# Mutating a nanobody against a DUF4160 protein

A helix-borne tyrosine offers its aromatic ring at one side of a binding site on a DUF4160 domain-containing protein from Bacteroidota. The site also takes in a largely hydrophobic loop, a strand and a lysine-rich helical stretch.

Target sequence: MPTILIINGYRFYFYSADKNEPAHVHVEKGNGDAKIWLEPIIKPKYFNNYKAKEKKEIVEIVSKNYQLLIDKWYEFFRK

Starting nanobody (VHH): QVQLQESGGGLVQPGGSLRLSCAASGDLSNILNMGWYRQAPGHQRELVAVKNVGGSAYYTESVKGRFTISRDNARKMVYLQMNSLKPEDTAVYYCNALRYILEGDSFDLYDYWGQGTQVTVSS

Every structure here, like every verdict on binding, comes from computation rather than experiment. Numbering runs sequentially along each chain, not by an antibody scheme. Each round mutates the current lead, the best design so far.

## R99K

The binder's R99, in CDR3, has no stable contact with the target. Does lysine there make a difference?

Predicted affinity rises, and R99K is kept. Lysine finds no lasting partner either, so the contacts do not explain the gain.

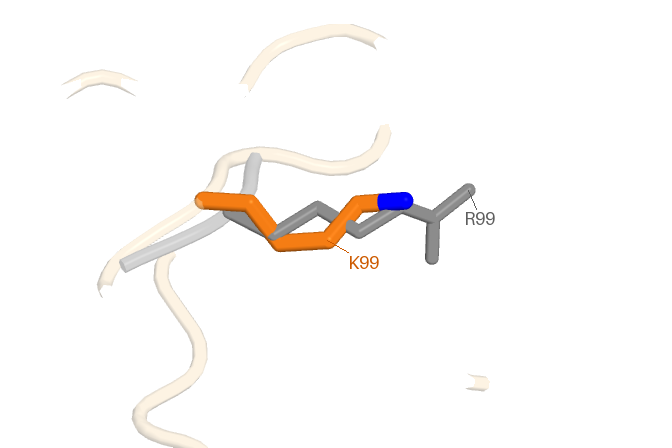
R99K, with the old side chain gray and the new one orange; target residues, blue in the close-ups, are too distant to appear. Dashes in these pictures mark polar contacts in a single prediction; the text goes by what most predictions agree on, which may be fewer bonds.

## N52A

In CDR2, N52 rests against the target's I42 and Y66. What happens when it becomes alanine?

The variant scores far below the current lead and is dropped. Alanine keeps I42 but loses Y66, while the binder's N33 and V53 lose their packing against I42 and S63, respectively. Alanine is probably too short to bridge the target's loop and helix.

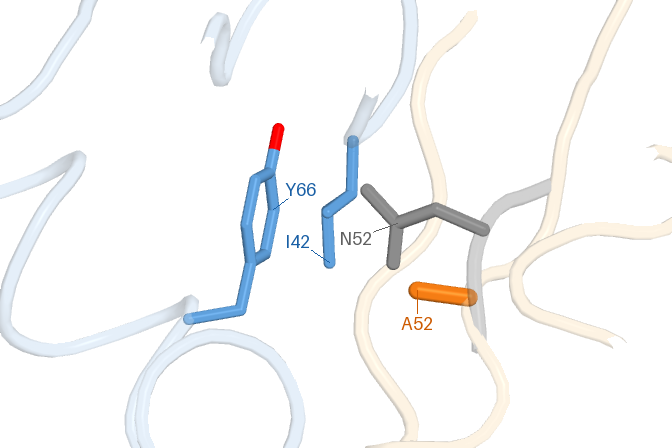
N52A with the target's I42 and Y66.

## L102Y

L102 in CDR3 lies against the target's A52 and K56. How does tyrosine fare?

Predicted binding is reduced, so leucine stays. The ring adds the target's K53, and the binder's Y100 gains a hydrogen bond to E60. However, the binder's S56, F107 and L109 lose contacts with Q67, P44 and K43, respectively, which may outweigh those gains.

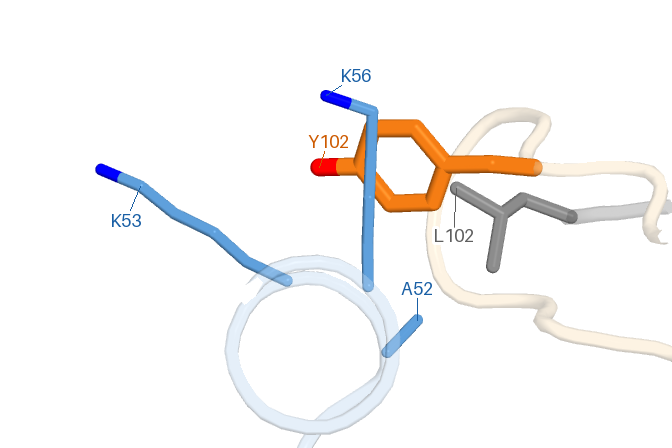
L102Y with the target's A52, K53 and K56.

## S56E, Y58F and F107Y

In CDR2, S56 touches the target's Y66 and hydrogen-bonds to Q67, while Y58 covers E39 and P40. In CDR3, F107 meets the target's P44, F47, K55 and V59. What follows from making them glutamate, phenylalanine and tyrosine, respectively?

The combination is predicted to be very harmful and is discarded. No reliable binding arrangement emerges, and no single mutation can be blamed.

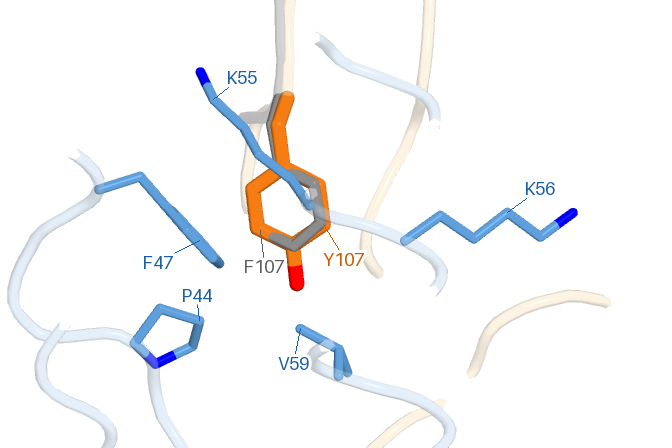
F107Y with the target's P44, F47, K55, K56 and V59.

## L98Y

L98 in CDR3 leans on K43 in the target's strand. What does tyrosine do here?

It is predicted to boost binding and joins R99K in the current lead. Tyrosine still meets K43, while the binder's F107 loses P44 and its L109 loses K43. These contacts offer no clear reason for the improvement.

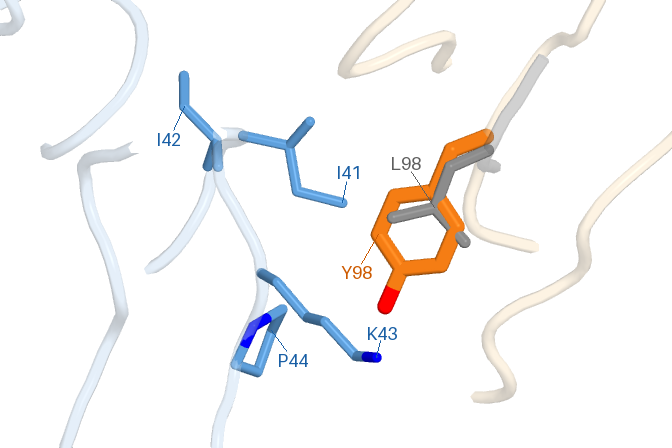
L98Y with the target's I41, I42, K43 and P44.

## S56M

The binder's S56 contacts the target's Y66 and hydrogen-bonds to Q67. What if methionine takes its place?

Predicted binding is essentially unchanged, and serine is retained. Methionine touches Y66 without the hydrogen bond, suggesting that the bond is dispensable or that nonpolar contact compensates.

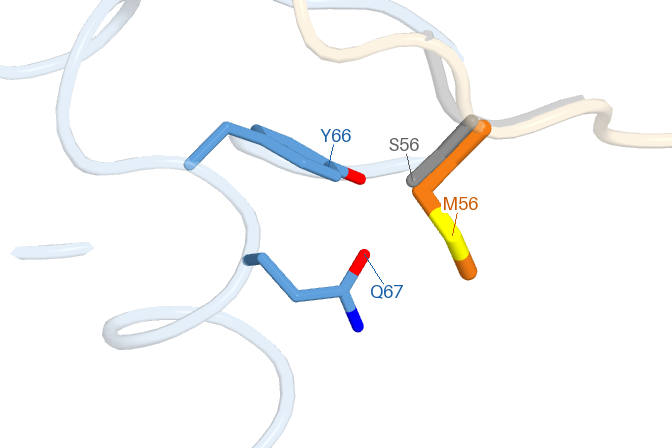
S56M with the target's Y66 and Q67.

## N52F, Y98H and L109K

The binder's N52 spans the target's I42 and Y66, while CDR3 residues Y98 and L109 meet K43 and P44, respectively. How do phenylalanine, histidine and lysine perform in their places?

Predicted affinity falls sharply, and none is kept. The nanobody can no longer be placed with confidence. Crowding at position 52 or a charge beside the target's proline could contribute, but this round cannot separate the causes.

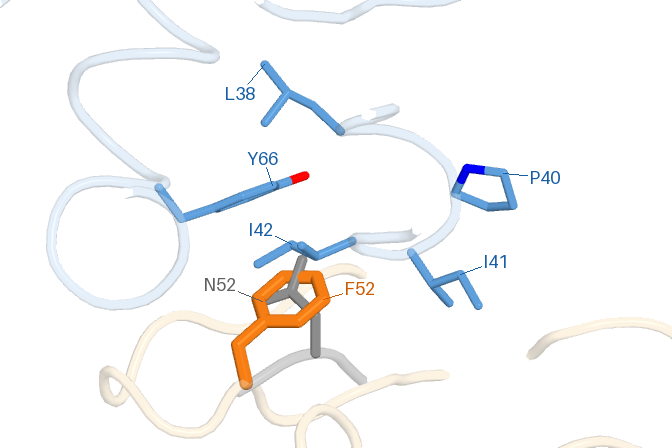
N52F with the target's L38, P40, I41, I42 and Y66.

## Y58V

Y58 in CDR2 lies over the target's loop residues E39 and P40. What is the effect of valine?

It is predicted to diminish binding greatly, so tyrosine remains. Valine only grazes the target's P40 and Y66, and the binder's N33 loses its packing against I42. A short, branched side chain apparently cannot cover the loop as a broad ring does.

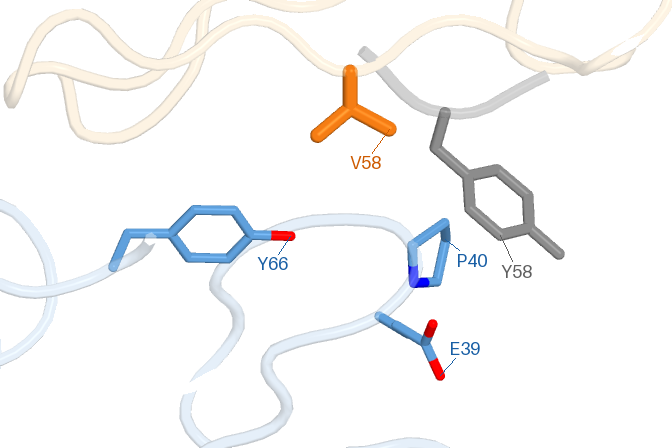
Y58V with the target's E39, P40 and Y66.

## N52M, S106M and F107K

The binder's N52 contacts I42 and Y66. In CDR3, S106 brushes the target's A52, and F107 now nestles among F47, A52, K55, K56 and V59. What comes of two methionines and a lysine?

The design scores far below the current lead and is set aside. M52 keeps its partners and M106 reaches the target's P44, but K107 holds no stable contact. The nanobody shifts, gaining contacts around the target's loop and strand while losing others, including those with S63 and Q67. Losing the aromatic ring is a plausible cause, though not isolated here.

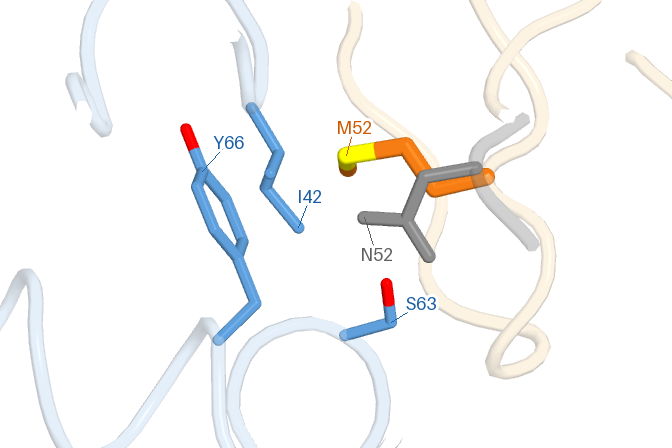
N52M with the target's I42, S63 and Y66, the old binder overlaid on the new pose.

## L32V

L32 in CDR1 touches V59 on the target's helix. How does valine compare?

Predicted affinity falls, and leucine is kept. Valine retains V59 and even adds the target's I42, so lost partners are not the explanation. Leucine's longer side chain may simply fit better.

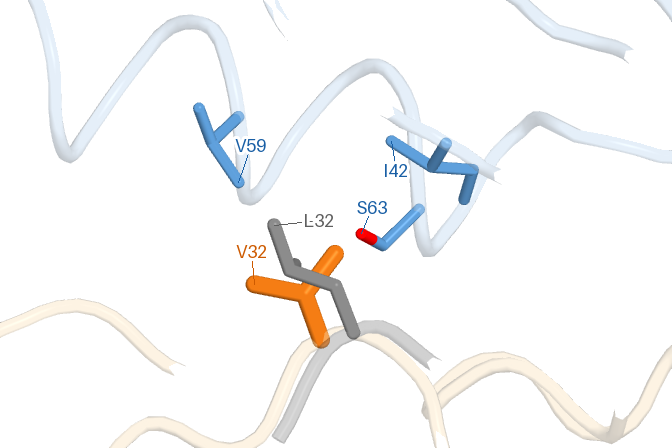
L32V with the target's I42, V59 and S63.

## F107D

The binder's F107 sits among the target's F47, A52, K55, K56 and V59. What does aspartate do near these lysines?

Predicted binding is greatly reduced, and the mutation is rejected. Aspartate settles against nothing, and the binder's N33 loses its packing against I42. This patch seems to reward nonpolar contact, including with the lysines' hydrocarbon stems, more than an opposite charge.

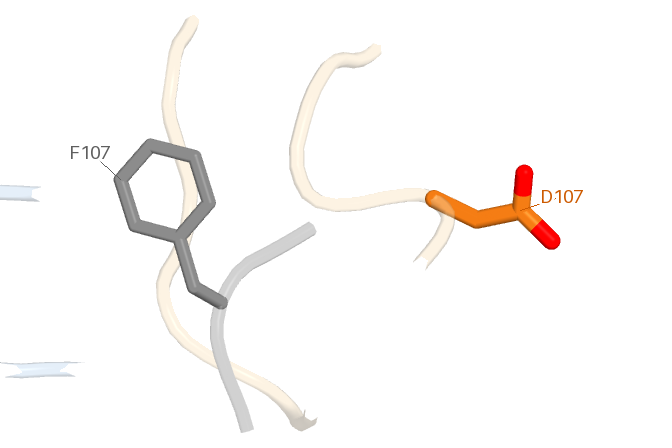
F107D, the old binder overlaid on the new pose, with no target residue near enough to draw.

## L32A

The binder's L32 rests on the target's V59. What happens with alanine?

The mutation is predicted to be very harmful and is not adopted. The modelled complex is too uncertain to assign contacts. Together with valine, this suggests a penalty that grows as the hydrophobic side chain shrinks.

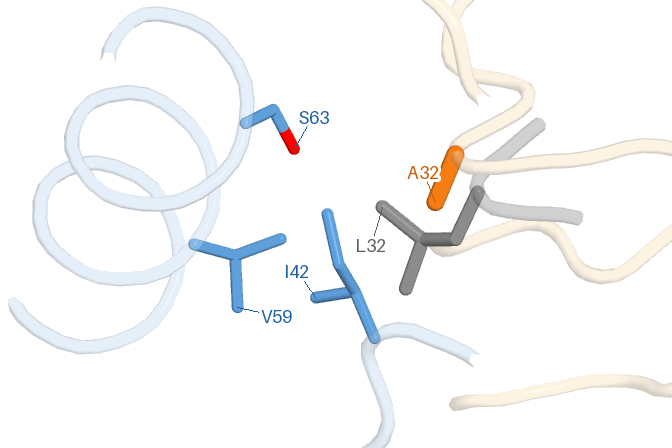
L32A with the target's I42, V59 and S63.

## N33S

N33 in CDR1 lies against the target's I41 and I42 and hydrogen-bonds to the I42 backbone. Can serine fill that role?

Predicted affinity falls steeply, so asparagine stays. Serine merely skims I41. The binder's Y98 leaves K43 for I41 and I42, taking up a backbone hydrogen bond, while its N52 and V53 lose I42 and S63. Asparagine's longer reach and amide probably help seat the neighboring residues too.

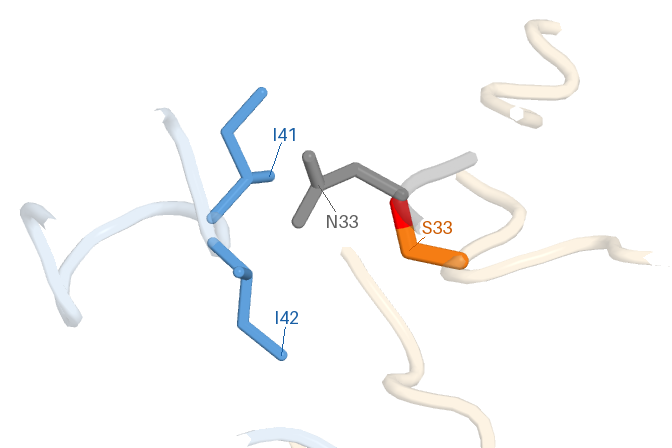
N33S with the target's I41 and I42.

## Y98W

The binder's Y98 sits against the target's K43. How does tryptophan fare?

It scores far below the current lead, which keeps tyrosine. Tryptophan holds K43 and adds I41, but the binder's N33 loses its packing against I42. The larger ring system may disturb the fit at that loop.

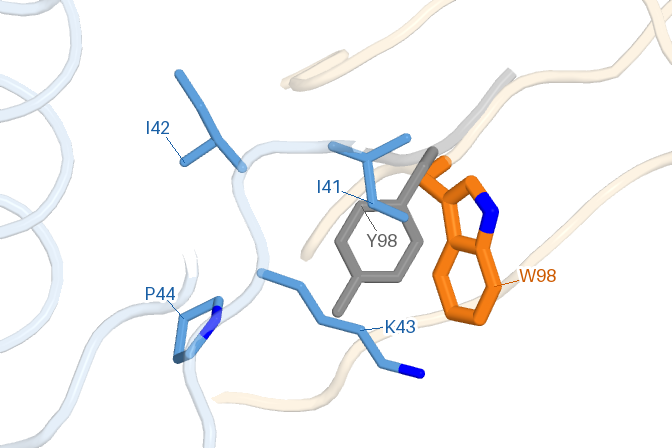
Y98W with the target's I41, I42, K43 and P44.

## G54A, L102Y and E103D

G54 in CDR2 lightly brushes the target's S63 and Y66. In CDR3, L102 meets the target's A52 and K56, while E103 has no lasting partner. What do alanine, tyrosine and aspartate do together?

Predicted binding is improved, and all three are carried forward. A54 settles against Y66, Y102 adds the target's K53, and D103 stays unengaged. The binder's S56 loses its hydrogen bond to Q67, and its Y100 leaves K56. Since L102Y alone was predicted to be harmful in an earlier design, the new methyl group against Y66 is a tempting explanation, but no variant isolates it.

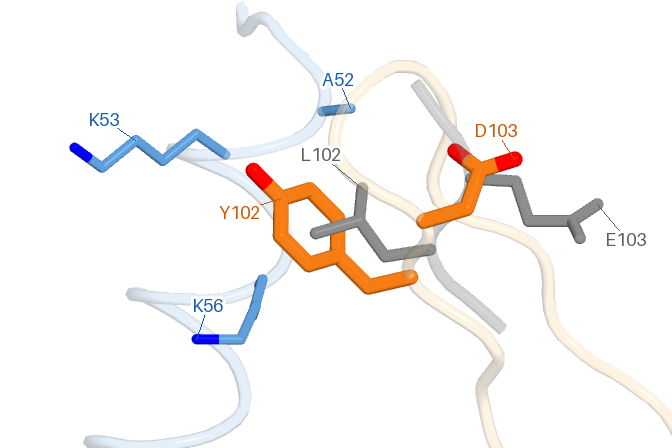
L102Y and E103D with the target's A52, K53 and K56.

## Y98L

The binder's Y98 still leans on the target's K43. What does returning to leucine do?

The reversal is predicted to be harmless but brings no clear gain, so tyrosine stays. Leucine also contacts K43. Tyrosine's earlier advantage may depend on the surrounding sequence.

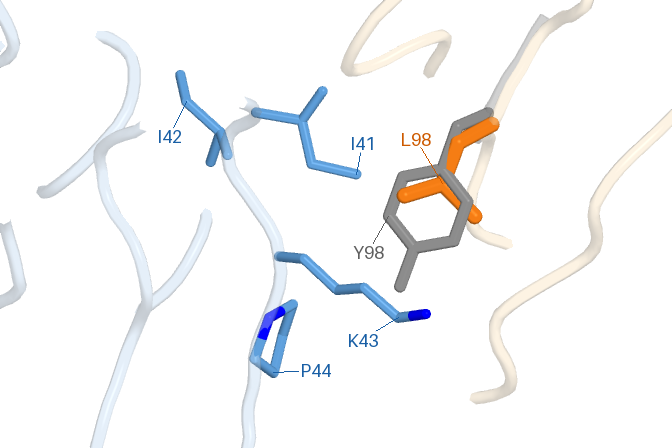
Y98L with the target's I41, I42, K43 and P44.

## The resulting design

The best design carries G54A, L98Y, R99K, L102Y and E103D. It scores far above the starting nanobody, and its interface is predicted with confidence.

Final sequence: QVQLQESGGGLVQPGGSLRLSCAASGDLSNILNMGWYRQAPGHQRELVAVKNVAGSAYYTESVKGRFTISRDNARKMVYLQMNSLKPEDTAVYYCNAYKYIYDGDSFDLYDYWGQGTQVTVSS

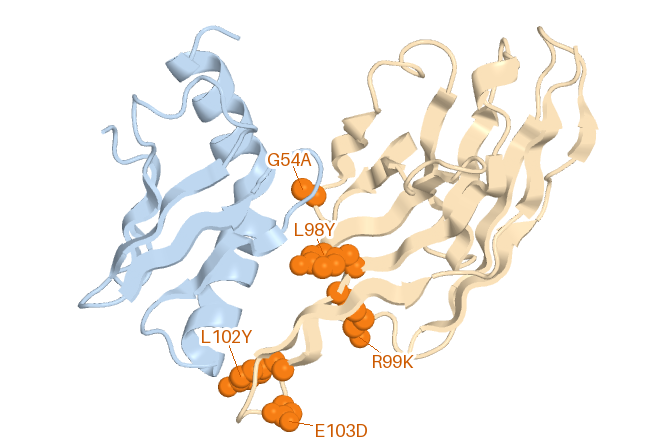
The final complex, target pale blue and binder pale orange, with side chains that differ from the start as orange spheres.

## What this target wants

The predictions favor a binder that engages the target's loop and helical surface together. In CDR1, that means a full-length leucine at 32 against V59 and an asparagine at 33 bonded to the I42 backbone. In CDR2, they favor asparagine at 52 between I42 and Y66, and tyrosine's broad ring at 58 over E39 and P40. In CDR3, they favor phenylalanine at 107 in the patch around the target's F47 and V59.

Other binder positions look more permissive: 56 accepts serine or methionine, and 98 accepts leucine or tyrosine. Lysine at 99 is favored for no evident structural reason, while A54, Y102 and D103 are supported only as a set.

The predictions argue against shrinking binder residues 32, 33, 52 or 58, placing tryptophan at 98, or putting a charge at 107, even one opposite to the nearby lysines. They appear to reward preserving this fit more than simply touching more of the target.